# Editing a minibinder against the UPF0102 protein GX276_04495

The starting design is a helical minibinder of 90 residues with no reliably predicted position on its target, the UPF0102 protein GX276_04495 from a Clostridiaceae bacterium. All structures and binding effects described here are computed estimates that only experiments could confirm.

Target sequence: MRTLTCKQNIIKGQVAEQAAVDYLVGLGYQILARNYRVHRLGELDLIAELEGKLTVVEVKARHRADLYGGLESSITPAKLRRIRRTTSFYLQENRLMHKDVYILAIFVKIDQWGKSTELSVVPIEWR

Starting binder sequence: NKKKKILRELLFLLMDLFKELKKASPEEKKKLLKKFLEKMKEVFEKHGVDNSKAKELIKKVDKLFEKANGKNLGRSLFKKIFNLMNKAQQ

Backbone model:
């Protein structure tokens, strides 16, 4: 029972990530990294750049991407703290501490057949 | 594709707006919101778009700014504006 649910969530996450990538590339972004992981610190789903602006993207698969009430519960203070720390590490490691950085969430609606149908872009933080 | 270019430029403007709103005094916030609406208009004009849809989008964004009345200029407002922009460019 939980094994099937875990597999479905992994597949939905992969579909949502690809949809977010396609969306960003369609806008002209260059994807610099996917699933950037720092041991004991955290991971970033996507790191992208366009016109000298770095954007860190957290991707979430949802049945209803237009449900605003789920945004706060989907990105907890602890998760945001890990995203900030991992982003700072990435900037330092790549000598990009001078860059403007935006942190966004992309919520991707996944239908019952596992297909992405809608995206919602939400700011998390910017500096 | 013209629609994608417009959406990209509007997204950059929106991100820059909210970045500056976080630093701004209350007086500066109102000026930033007005300037943003003018920049939206300039983006559409730059791409040769001056139609009722573009004007309606700008009006809807202006109404959202008026409802906010200098308050709650954060994530919820950003979401509403970008959803309008994204829908208008489909």
């Amino acid at each position: 029972m939980r094994t099937l649910t875990c597999k479905q969530n992994i597949i939905k996450g992969q579909v949502a990530e690809q949809a977010a990538v396609d969306y960003l590339v369609g806008l002209g972004y260059q994807i610099l990294a996917r699933n950037y992981r720092v041991h004991r610190l955290g991971e970033l789903d996507l790191i992208a750049e366009l016109e000298g602006k770095l954007t860190v993207v957290e991707v979430k698969a949802r049945h209803r991407a237009d449900l605003y009430g789920g945004l706060e519960s989907s990105i907890t203070p602890a998760k945001l703290r890990r995203i900030r720390r991992t982003t700072s590490f990435y900037l330092q490691e790549n000598r990009l501490m001078h860059k403007d950085v935006y942190i966004l969430a992309i919520f991707v609606k996944i239908d019952q057949w596992g297909k992405s149908t809608e995206l919602s872009v939400v700011p998390i933080e910017w500096r | 594709n013209k629609k994608k270019k417009i959406l990209r430029e509007l997204l950059f403007l929106l991100m820059d707006l909210f970045k500056e709103l976080k630093k701004a005094s209350p007086e500066e916030k109102k000026k930033l919101l007005k300037k943003f609406l003018e920049k939206m208009k300039e983006v559409f004009e730059k791409h040769g778009v001056d139609n009722s849809k573009a004007k309606e989008l700008i009006k809807k964004v202006d109404k959202l700014f008026e409802k906010a009345n200098g308050k709650n200029l954060g994530r919820s407002l950003f979401k509403k504006i970008f959803n309008l922009m994204n829908k208008a460019q489909q």

Every edit is made to the binder, and each mutant is built from and compared with the running best, initially the starting design.

## 1. K4S+K79M

K4S+K79M is expected to make little difference. It removes positive charges from helices 1 and 4, but the binder still finds no definite place on the target. Neither edit is kept.

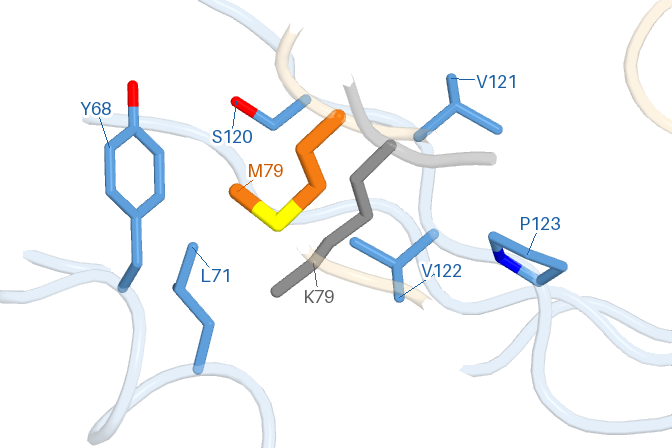
K79M near target L71, S120 and V122, with the old side chain gray, the new one orange and target residues blue. In every panel, a dashed line is a polar contact in that particular model; the discussion ignores those that don't recur across predictions.

## 2. K79I

K79I is also predicted to be neutral and is set aside. A branched hydrophobic side chain at this helix 4 position leaves the binding mode as uncertain as lysine does.

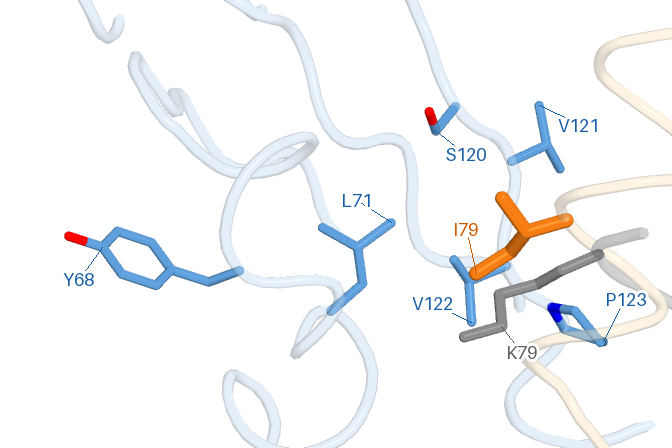
K79I beside target Y68, L71 and V122.

## 3. D16M

D16M is expected to hurt. Methionine replaces a short acidic side chain on helix 1, but neither version docks reliably, so contacts cannot explain the loss.

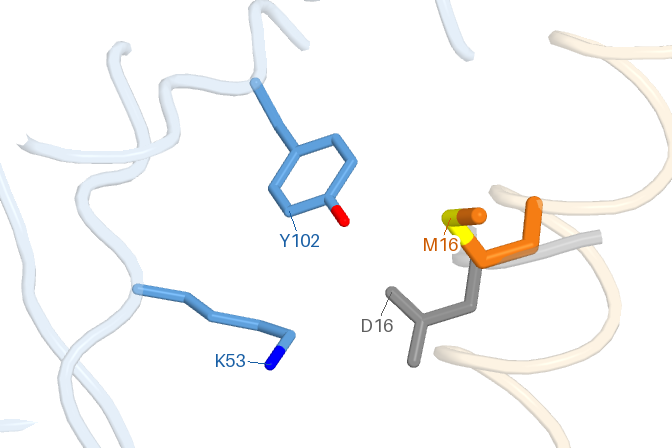
D16M with target K53 and Y102.

## 4. R75H+K79M

Together, R75H+K79M are expected to hurt. Helix 4 trades two long, basic side chains for largely uncharged ones. With placement still unresolved, neither edit can be tied to a lost interaction.

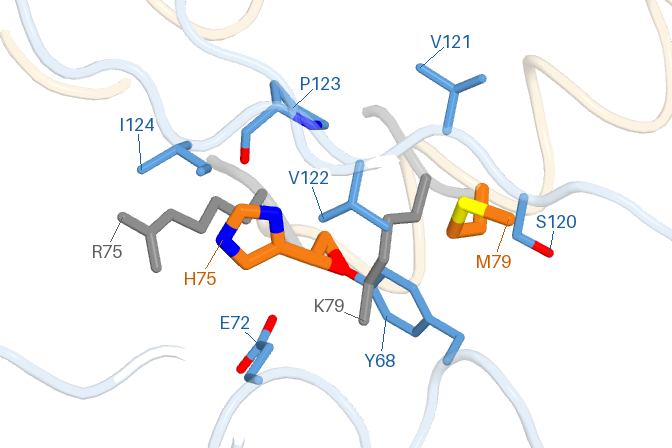
R75H+K79M near target Y68, E72 and S120 through I124.

## 5. M15V

The prediction for M15V is that it hurts. Valine is shorter than methionine and less suited to a helix, so it may cost helix 1 reach or stability, though there is no dependable complex to inspect.

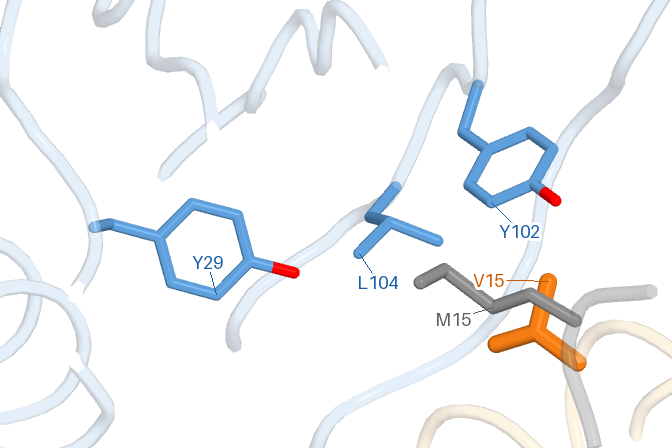
M15V among target Y29, Y102 and L104.

## 6. F12R+F78E

F12R+F78E is expected to hurt, leaving the starting design as the running best. Charges replace aromatic rings on helices 1 and 4, plausibly removing useful hydrophobic surface. The binder's position remains undefined.

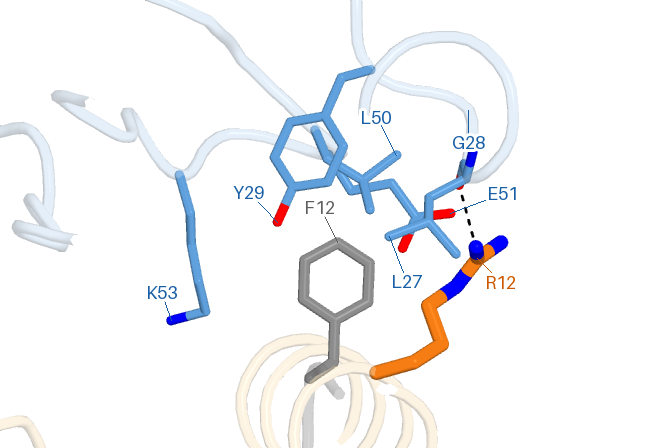
F12R near target Y29, L50, E51 and K53.

## 7. K22E+N83D

K22E+N83D is expected to help and becomes the running best. The binder now adopts a well-defined position: E22 on helix 1 rests against target W126, while D83 on helix 4 grazes target strand residues L119 and S120. Both edits reduce the positive charge of a lysine-rich binder. These modest contacts do not fully explain the gain, and neither edit can be credited alone.

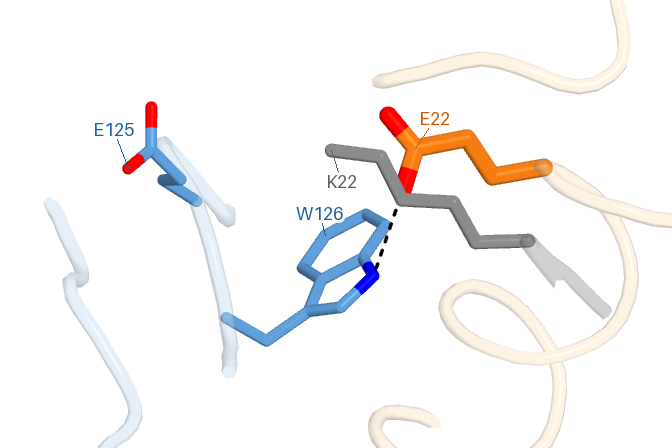
K22E beside target E125 and W126.

## 8. G70N+R75Y

G70N+R75Y is expected to hurt. Binder G70 lies in a loop without lasting target contact, whereas binder R75 lies against target E72 and V122 through I124, hydrogen bonding to the backbone of P123 and I124. The mutant loses its defined placement. Tyrosine cannot reproduce arginine's array of hydrogen-bond donors, although replacing a loop glycine could also strain the fold.

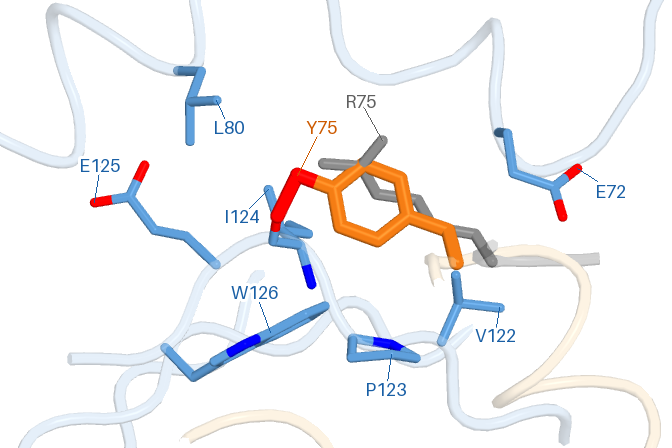
R75Y with target E72 and V122 through W126.

## 9. F78Y+K79V

Changing helix 4 by F78Y+K79V is predicted to hurt. In the running best, F78 covers target V121, V122 and P123, and binder K79 reaches target L71, S120 and V122. After the edits, docking becomes uncertain. The added hydroxyl may fit poorly on this nonpolar strand, or valine may lack lysine's reach.

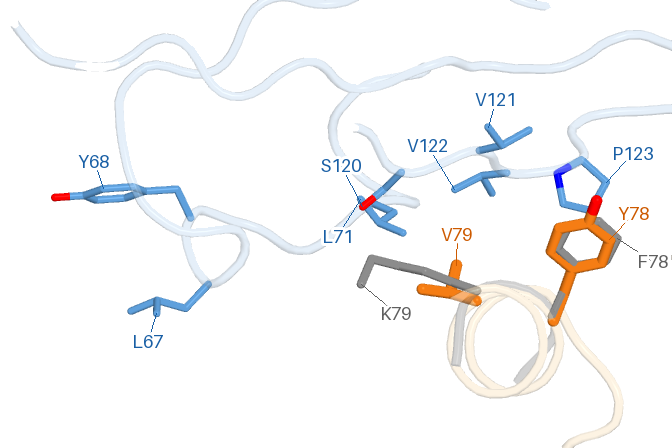
F78Y+K79V near target L71 and S120 through P123.

## 10. K19L+E22D

K19L+E22D is expected to hurt. Binder K19 and E22, about a turn apart on helix 1, both lean on target W126, and the mutant no longer settles reliably on the target. Both replacements are shorter and one removes a charge, so lost reach or altered electrostatics could be responsible.

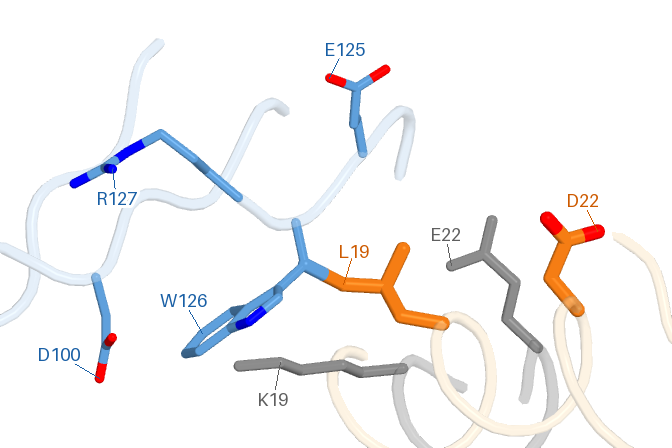
K19L+E22D with target D100, E125, W126 and R127.

## 11. F18H

F18H is expected to help greatly and joins K22E+N83D in the running best. On helix 1, phenylalanine contacts target W126, whereas histidine lies along target P123, I124 and E125. A smaller, polar ring probably suits this stretch, where the strand gives way to a loop bearing an acidic side chain.

Other contacts adjust too. Binder F12 gains contact with target E51, and binder E22 stops packing against target W126. Binder R75 meets target L71 and exchanges its hydrogen bonds to the target backbone at P123 and I124 for bonding at E72.

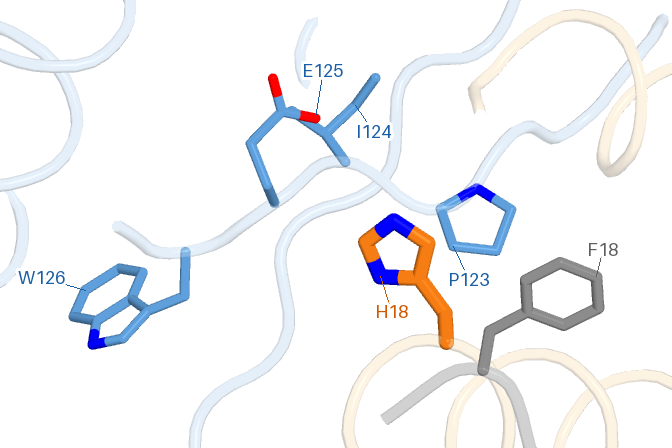
F18H alongside target P123 through W126.

## 12. D16N

No appreciable change is expected from D16N, which is not carried forward. Binder D16 forms a salt bridge with target K53 and a hydrogen bond with target Y102; asparagine keeps only the hydrogen bond. Given the earlier loss with methionine, polarity may matter more here than charge.

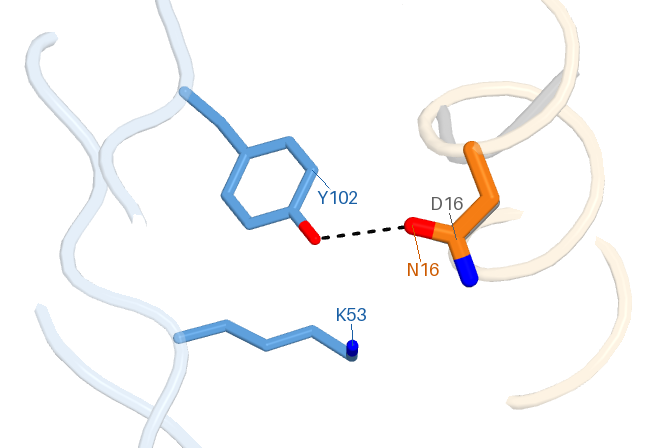
D16N next to target K53 and Y102.

## 13. E22V+N86M

E22V+N86M is expected to hurt. Binder E22 now sits against target E125 and hydrogen bonds to the W126 backbone, while valine only brushes E125. On helix 4, methionine makes firmer contact with target Y23 than does N86, which skims Y23 and L119. The lost hydrogen bond may outweigh the added packing, but the edits are not tested separately.

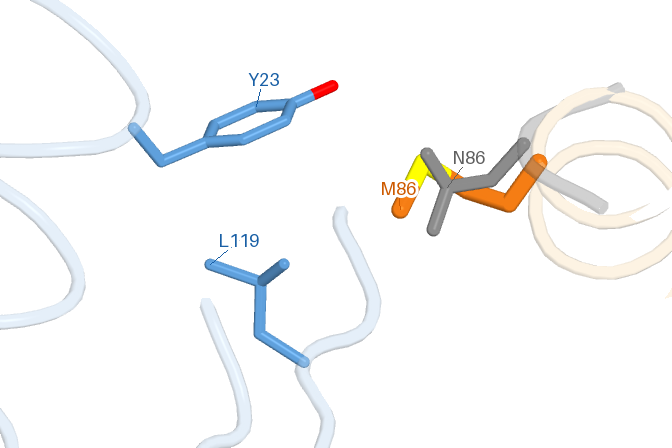
N86M near target Y23 and L119.

## 14. H18N

H18N is predicted to leave binding about the same, so histidine stays. Asparagine retains contact with target P123 and replaces packing against I124 and E125 with a hydrogen bond to the I124 backbone. This suggests that the position needs a compact polar group, with or without a ring.

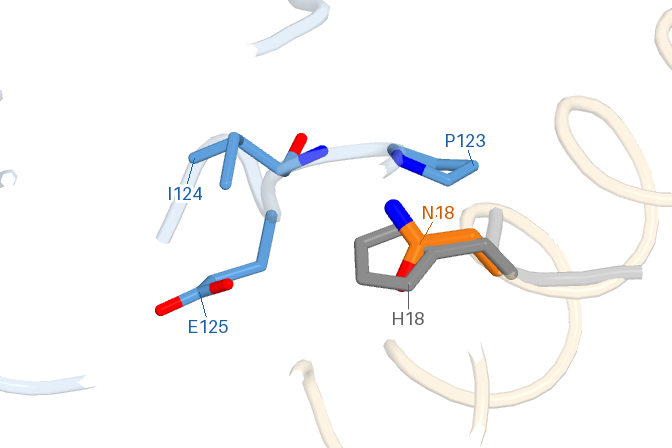
H18N with target P123, I124 and E125.

## 15. L11M+K19R

L11M+K19R, both on helix 1, is expected to hurt badly. Binder L11 only grazes target L27, Y29 and V121, whereas methionine presses against target Y23 and L27. Arginine preserves lysine's interactions with the target: a salt bridge to D100, a hydrogen bond to the V101 backbone and packing against Y102.

On helix 4, binder F82 leaves target Y23 and S120 and gains P123, while binder N86 meets Y23. The longer residue 11 may crowd F82 out, though a cost from arginine cannot be excluded.

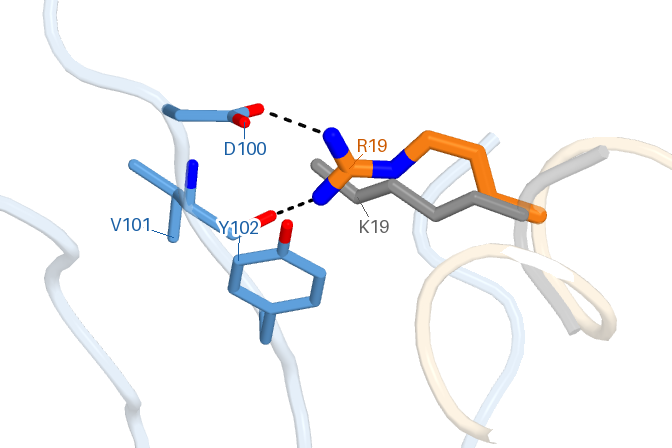
K19R beside target D100, V101 and Y102.

## 16. R8H+L14W

The helix 1 pair R8H+L14W is also expected to hurt severely. Binder R8 lies against target L50 and forms a salt bridge with E51. Histidine instead sits among target Y23, L27 and Y29, hydrogen bonding to the tyrosines. Binder L14 contacts target P123, but the bulkier tryptophan finds no stable partner.

The whole binder shifts. Its L7 leaves target L27, its F12 moves from target L50 and E51 to Y102, and its L11 reaches target L104 and P123. Either the lost salt bridge or the added bulk could drive this rearrangement.

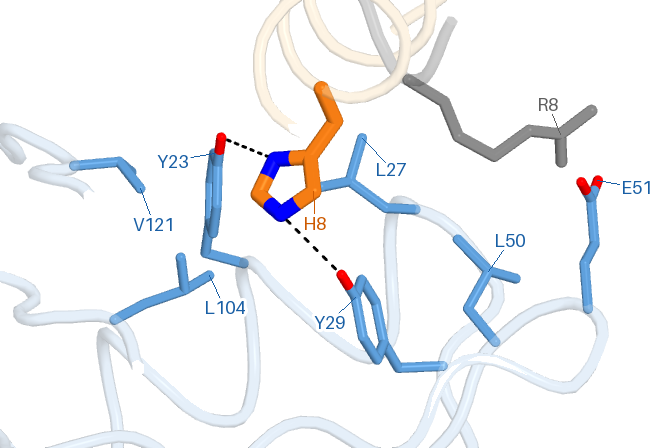
R8H among target Y23, L27, Y29, L50 and E51.

## 17. L7M+F12M

L7M+F12M is expected to help and becomes the running best. On helix 1, M7 keeps leucine's contact with target L27. Binder M12 retains target L50 and K53 but exchanges E51 for Y29, and a flexible nonpolar chain may fit this patch better than a rigid ring. Elsewhere, binder E22 gains a hydrogen bond to the target R127 backbone, and binder F82 reaches target L119. The contribution of each edit is unresolved.

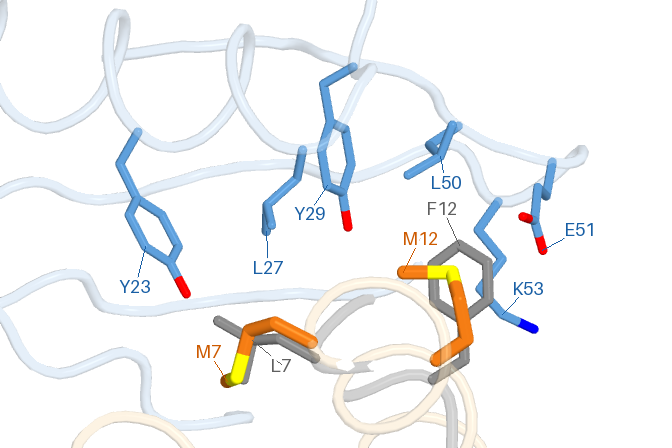
L7M+F12M with target L27, Y29, L50 and K53.

## What this target wants from a binder

The best design overall carries L7M+F12M+F18H+K22E+N83D. It has a confidently modelled interface and is predicted to bind far better than the start.

Final binder sequence: NKKKKIMRELLMLLMDLHKELEKASPEEKKKLLKKFLEKMKEVFEKHGVDNSKAKELIKKVDKLFEKANGKNLGRSLFKKIFDLMNKAQQ

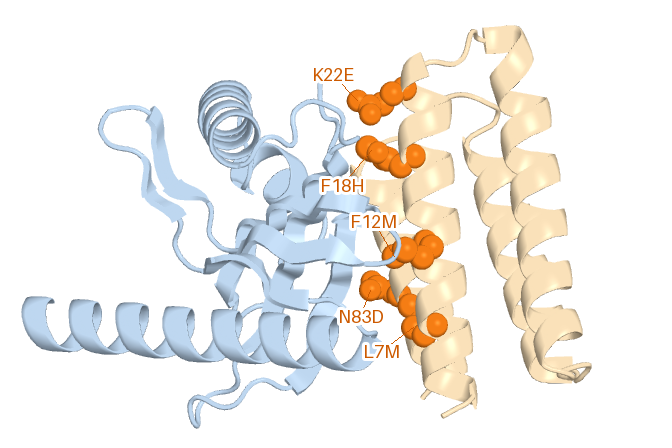
The final complex, with the target pale blue, the binder pale orange and side chains that differ from the start as orange spheres.

Along helix 1, the predictions favor flexible hydrophobic side chains: M7 on target L27, M12 on target Y29, L50 and K53, and M15 on target Y102 and L104. Polar partners flank them, with binder R8 pairing with target E51, binder D16 with target K53, and binder K19 bonding to the target V101 backbone. Asparagine also serves at position 16. Near the target's C terminus, the clearest preference is for a compact polar residue at binder position 18, histidine or asparagine, accompanied by glutamate at 22 to reach the target backbone at W126 and R127.

On helix 4, the favored design keeps R75 for salt bridges to target E72 and E125 and for backbone hydrogen bonds. Binder F78, F82 and the long chain of K79 cover the target strand from L119 to P123, while binder D83 hydrogen bonds to target S120.

The predictions argue against valine at binder position 15, methionine at 16 and phenylalanine at 18. With less certainty, because the edits come in pairs, they also discourage replacing R8, R75 or F78, shortening K19 or E22, and placing longer or bulkier side chains at 11 and 14.